# Tuning a minibinder against a GNAT family acetyltransferase, swap by swap

The starting design was a helical minibinder of 64 residues, and its target was an acetyltransferase (GNAT) family protein. All structures here were computed, and every outcome came from comparing predicted interfaces rather than from measurement.

Target sequence: MFFGVGGETPVSRSDERSESGPQMSTIHESAAVETATKAEEQQVINTLVLAFGSDPMMRWFYPSPNDYMEHFPEFARIYGGKAFERGTAHTLHDFAAAALWLPPGVHPDEDALVALFQDALPEERLAHAFSVMEQLETYHPTEPYWHLPLIGVGPTQQRRGYGSALMEHALETCDREGELAYLESSNPLNISLYVRHGFEILGVIQEGAMPPLIPMVRTPQE

Starting binder sequence: MSEREENLKELYEQIIKFFKKNGRIKSIEKFKEFYEEVISNEDLSAEEALYKLLEYFRKLIKEK

Co-folded model of the target and the binder:
């Protein structure tokens, strides 16, 4: 049971798109992607704090900047932090961008996530959070899948192909191992990034005044 | 083509693909008409247009 992914743009560098080949640029950048170690966890979390500060779902859950700064770092550690233990946390260019991936069978600590929301959210938003979590279960693949809980590009580092480079790097493993990839998009501006990397929309989740959350899945590519 | 146009087109194509996979022919026709209204409205930002498309997508899913 997982909560949405936000994070980041960009589709690609629009001023350079008159040619054929932004994919060639991102293939070159994916070679710069490195595994982030446990010792680098705080630097990755800092990048994600910056990247998700304008995420529509995070703004809805934590509209106060103080609440966001207090609670988002712990949310990120609970939701995607097992990536550091599994060697599936990725970054590039001195933490300009980062992605936390969970391999098949690895899941966030749901009890810790529930406790975090119970401590941080008023009852009304808590009810919506639980309703969304329940609906998300219906979209999770039954086959083995890689989950992308968090991907983010620092606000000053956007439109350099870093989101695509992170995606290409991780999806190479999905393709080699014949495994699905799964995410929920919390920012509709990011849907085109995921579509370009082979993700397809499974549905849409929205409760009350929340922004929509878009579950998406990718079949491995040859 | 502008970044706005590309993002809207990609979402549109994904939603049409969803309805095709689910045999929802009337939803395809309705969504195409709505899409044409949204893209022709130059007063909408890219973000506003994307939210309108997603809102209508959810509405059509609920209608079966």

The binder rested on the target through helices 1 and 3. In helix 1, N7 hydrogen-bonded to target S192, E10 lay against that serine, and L11 met target I191. Binder Q14 touched target V195 and I201 and hydrogen-bonded to the I201 backbone. Further along, F18 covered target L202, while K17 and K21 formed salt bridges with target E200.

In helix 3, binder L50, Y51 and L54 shared a nonpolar patch made of target P188, L189, P212 and I214. Binder F57 lay across target I201, G203 and V204, and R58 reached target V204 and Q206.

Every swap below was made in the binder, and each mutant was built on and compared with the template, the best design up to that point.

## L54V and I61V

Placing valine at both these helix 3 positions gave a predicted loss. V54 kept the leucine's contacts with target P188, P212 and I214, and V61 settled against target V204, which I61 had only grazed. Binder Y51 shifted from target P212 toward P56, and E10 left target S192. Valine is smaller and less suited to helices than leucine, which may have mattered, but neither swap was tested alone.

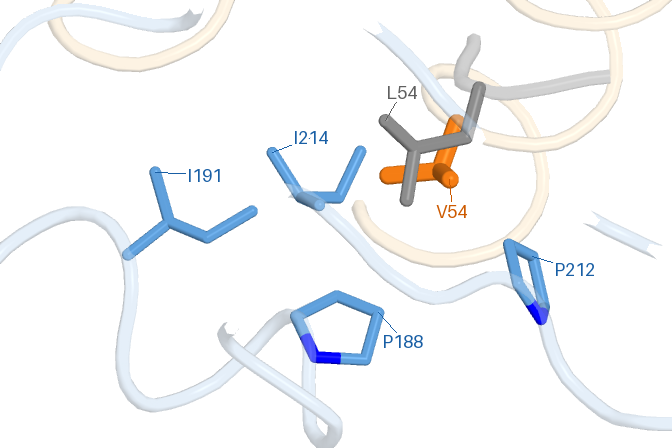
L54V beside target P188, I191, P212 and I214, with the old side chain gray, the new one orange and target residues blue. Throughout, dashed lines are the polar contacts of just the one model drawn; the text follows the consensus of the predictions, so the two can differ.

## R58H

With histidine at position 58, predicted affinity was essentially unchanged. The ring still touched target V204 and Q206 but lacked the arginine's hydrogen bond to the Q206 backbone, and binder N7 lost its bond to target S192. The long, charged side chain appeared dispensable, yet the template stayed as it was.

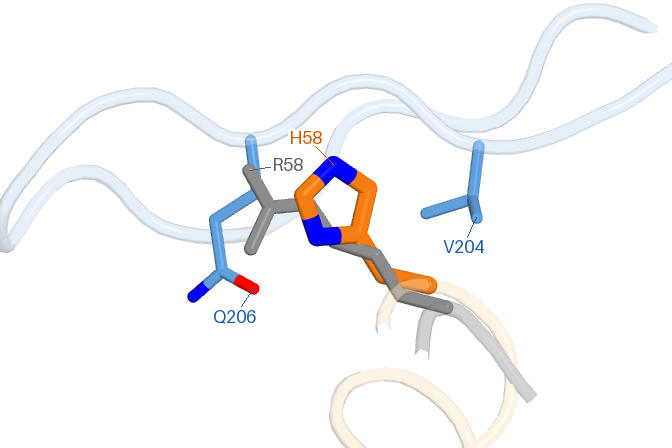
R58H with target V204 and Q206.

## Y51M

The Y51M mutant came out ahead in the prediction and became the template. The tyrosine in helix 3 had touched target P188 and P212; methionine kept both and added P56. A flexible, nonpolar chain may fit among these proline rings more easily than a rigid aromatic one, although binder L54 gave up its own contact with P188.

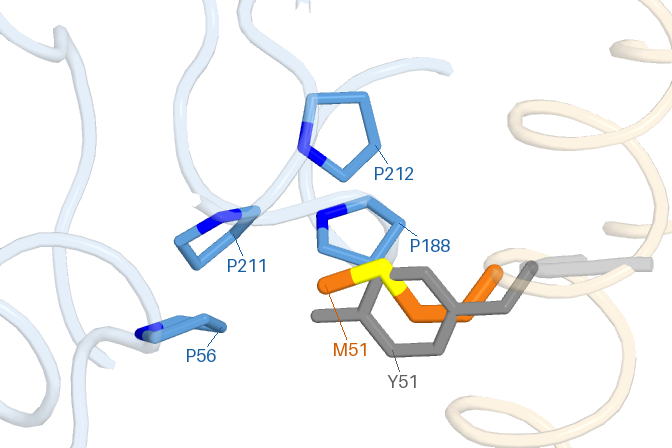
Y51M among target P56, P188, P211 and P212.

## E3D

Shortening E3 to aspartate made no real difference in silico, and the swap was not kept. Either acid, near the start of helix 1, formed a salt bridge with target R159, so the change in length appeared to be tolerated.

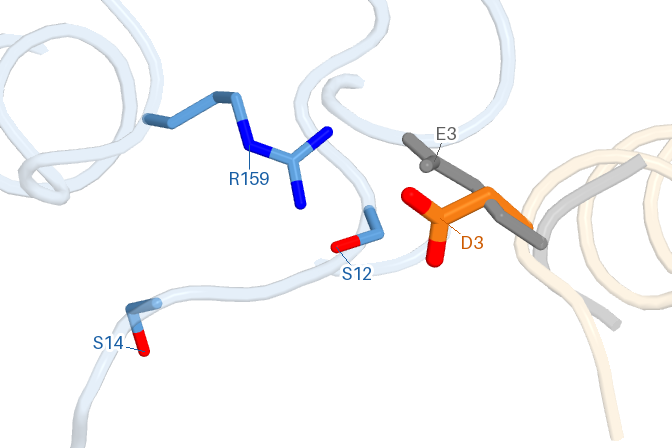
E3D with target S12, S14 and R159.

## E47W

Tryptophan at position 47 caused a large predicted loss. The glutamate in helix 3 had rested against target L189, and the new ring extended to P56 and P188 as well. However, binder M51 lost target P188, and L54 traded target I191 for P188. The bulky ring may have crowded its neighbours: touching more of the target did not mean fitting it better.

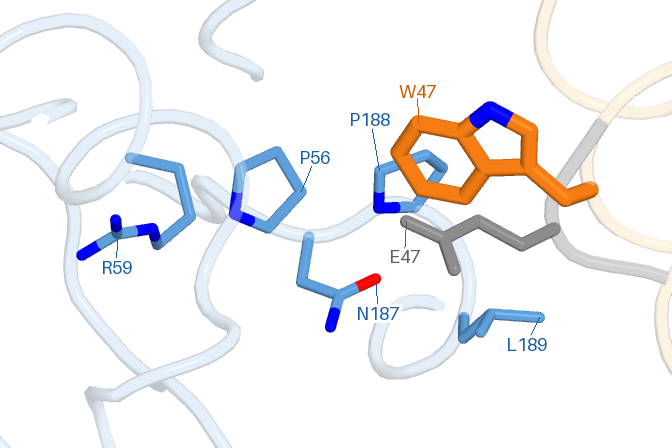
E47W with target P56, R59, N187, P188 and L189.

## R58H alongside M51

Tried on the template carrying M51, R58H outperformed it in silico and was carried forward. Here arginine had touched target V204 and Q206 without a hydrogen bond. Histidine added I205 and bonded to the Q206 backbone, while binder E10 gained a hydrogen bond to target S192. Since the same swap had been neutral earlier, its value seemed to depend on the surrounding sequence.

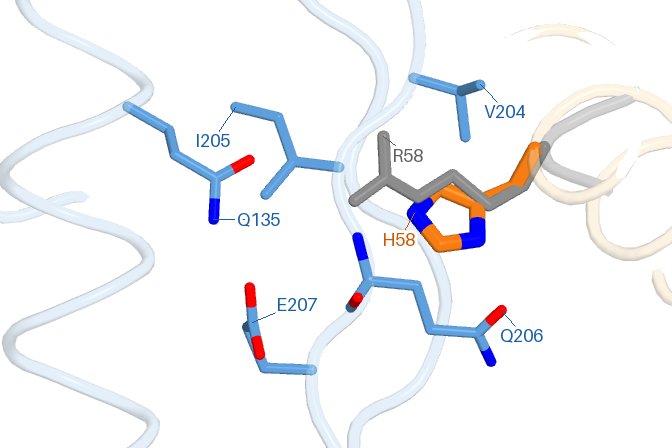
R58H with target Q135, V204, I205, Q206 and E207.

## N7Q and E10I

Together these helix 1 swaps produced a predicted gain, and both joined the template. N7 had hydrogen-bonded to target S192, whereas the longer Q7 reached the backbone of target L189. E10 had held a hydrogen bond to S192 and a salt bridge with target R196; I10 replaced these with close contact against S192 and V195. Binder Q14 also regained its bond to the target I201 backbone. Nonpolar cover for V195 plausibly helped, but the credit belonged to the pair.

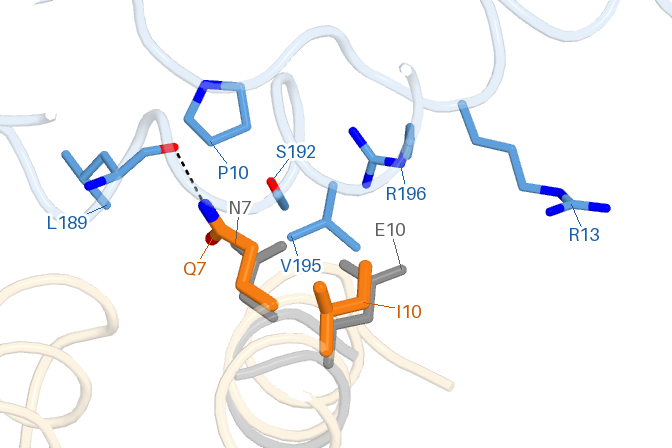
N7Q and E10I with target P10, R13, L189, S192, V195 and R196.

## E3V and F57S

This mutant finished level with the template in the prediction and was set aside. E3 had only brushed target P10, and V3 made no lasting contact. Serine gave up the phenylalanine's spread over target I201, G203 and V204, merely skimming V204. New contacts may have compensated: binder F18 met target G203, E55 met P212, and I61 met V204.

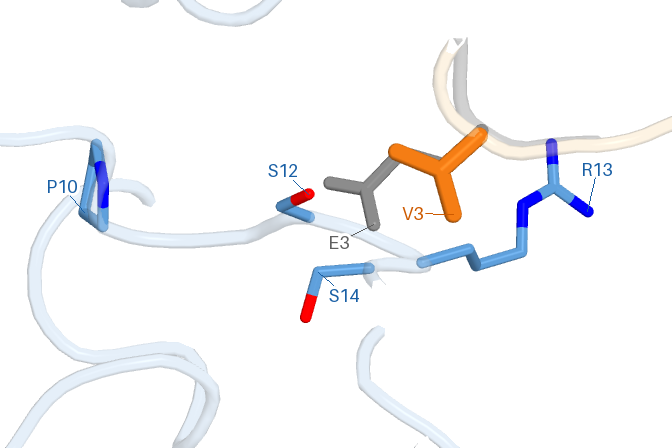
E3V with target P10, S12, R13 and S14.

## Q14L and A46I

Predicted affinity fell sharply with Q14L and A46I. Leucine still touched target V195 and I201, but its side chain could not make the glutamine's hydrogen bond to the I201 backbone. Position 46 in helix 3 stayed at the fringe of target L189. Binder Q7 also lost its bond to L189, and E6 its salt bridge with target R196. The missing polar group at position 14 was a likely cause, though A46I could have contributed.

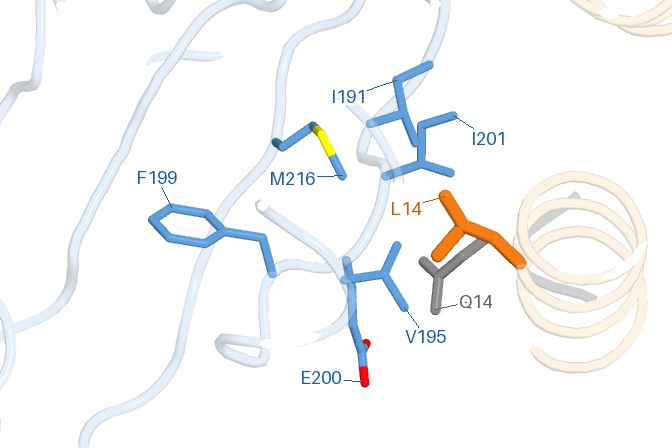
Q14L with target I191, V195, F199, E200, I201 and M216.

## E55R

Reversing the charge at position 55 left predicted binding about where it was, so the template kept E55. The glutamate in helix 3 had hovered at the edge of target Q206 and P212. Arginine leaned more fully on P212 but made no salt bridge, suggesting little charge preference here.

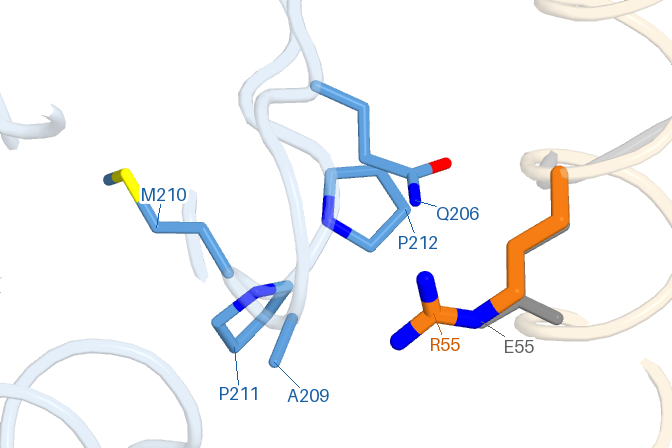
E55R with target Q206, A209, M210, P211 and P212.

## E3L and L54H

The mutant combining E3L and L54H was expected to be a far weaker binder. The prediction could not place it reliably, so its contacts were unknown. In the template, E3 was peripheral, while L54 nestled among target I191, P212 and I214. Because other swaps at position 3 had been tolerated, a polar histidine in that greasy patch was the likelier cause.

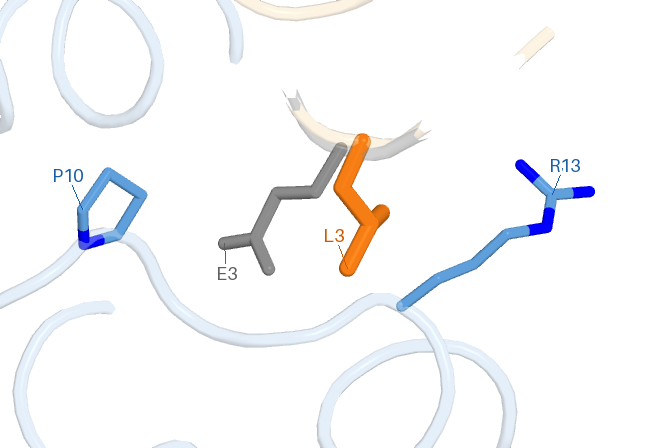
E3L with target P10 and R13, the mutant overlaid on the template's pose.

## Q14N

Q14N underperformed in silico. Asparagine kept the contacts with target V195 and I201 but, being a carbon shorter, missed the hydrogen bond to the I201 backbone. Together with the leucine result, this suggested that position 14 needed both an amide and the length to deliver it.

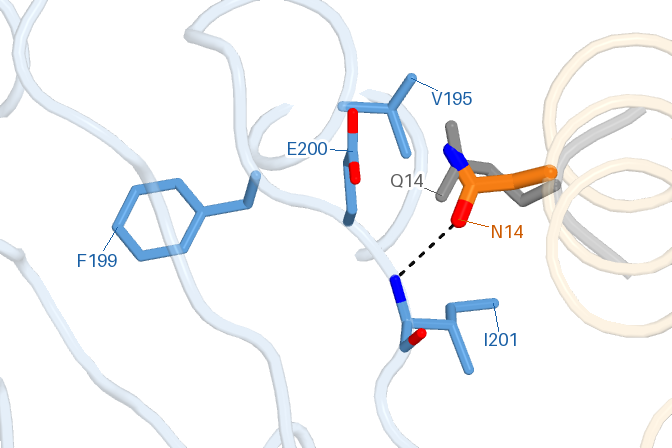
Q14N with target V195, F199, E200 and I201.

## F18M

Methionine in place of F18 came out behind in the prediction. The phenylalanine in helix 1 had lain against target L202, whereas methionine only skirted I201 and L202. A broad ring probably covered this leucine better than a slender chain could.

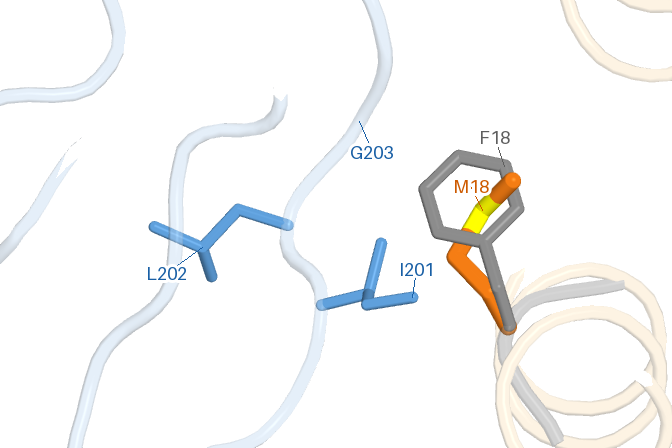
F18M with target I201, L202 and G203.

## I10L

Exchanging I10 for leucine brought neither predicted gain nor loss, and isoleucine stayed. Leucine touched target S192 and V195 as before and added R196. The site seemed to accept either branched, nonpolar shape.

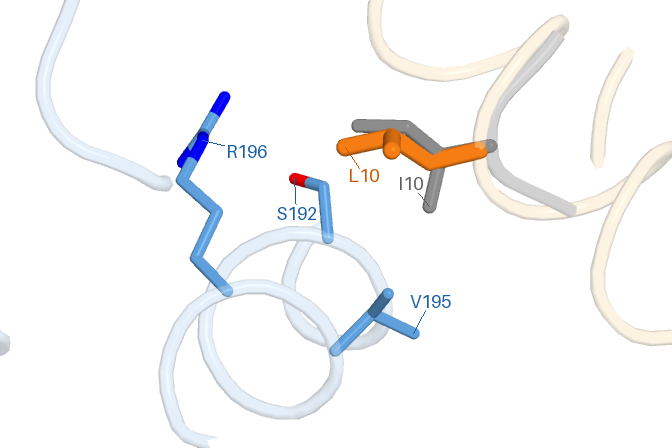
I10L with target S192, V195 and R196.

## F57M

Predicted affinity held steady with F57M, which was not adopted. Methionine retained target G203 and V204 but lost I201, while binder F18 picked up G203. As with the serine mutant, the aromatic ring appeared replaceable, perhaps because neighbours filled in.

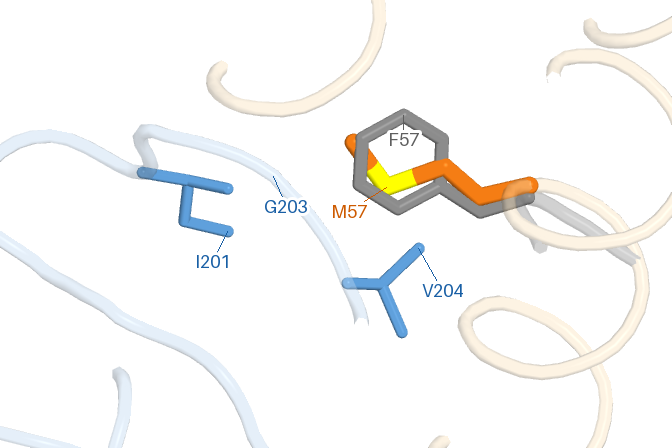
F57M with target I201, G203 and V204.

## The resulting design

The best design overall carried N7Q, E10I, Y51M and R58H. It had a confidently modelled interface and was expected to be a much stronger binder than the starting design.

Final binder sequence: MSEREEQLKILYEQIIKFFKKNGRIKSIEKFKEFYEEVISNEDLSAEEALMKLLEYFHKLIKEK

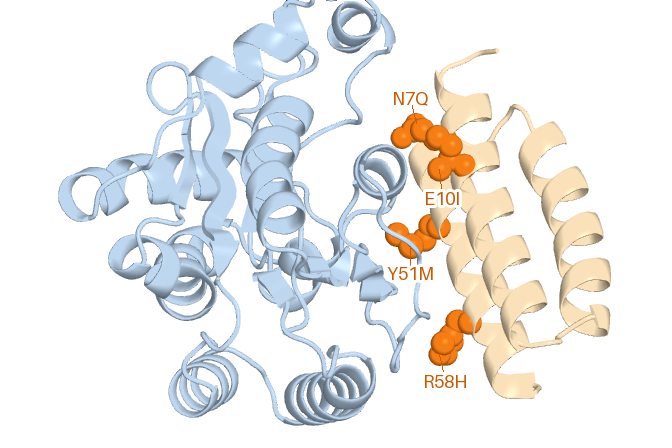
The final complex, with the target pale blue, the binder pale orange and the side chains that differ from the start as orange spheres.

## What this target wants from a binder

On helix 1, the predictions favored glutamine at position 14, long enough to bond to the target I201 backbone, and phenylalanine at 18 over target L202. They also favored Q7 near target L189, paired with isoleucine or leucine at 10 against target S192 and V195. Salt bridges from binder K17 and K21 to target E200, and from E6 to R196, bordered this surface, though those binder positions were never varied.

On helix 3, they favored nonpolar side chains of moderate size: methionine at 51 among target P56, P188 and P212, and leucine at 54 against target I191, P212 and I214. Histidine at 58, along target V204 to Q206, was favored once M51 was present, although its backbone hydrogen bond did not appear in the final model. Positions 3, 55 and 57 were more forgiving.

The predictions argued against tryptophan at 47, where the final glutamate formed a salt bridge with target R59, and against shortening Q14 or replacing F18 with methionine. Less certainly, because the evidence came from paired swaps, they discouraged a nonpolar residue at 14 and a smaller or polar one at 54.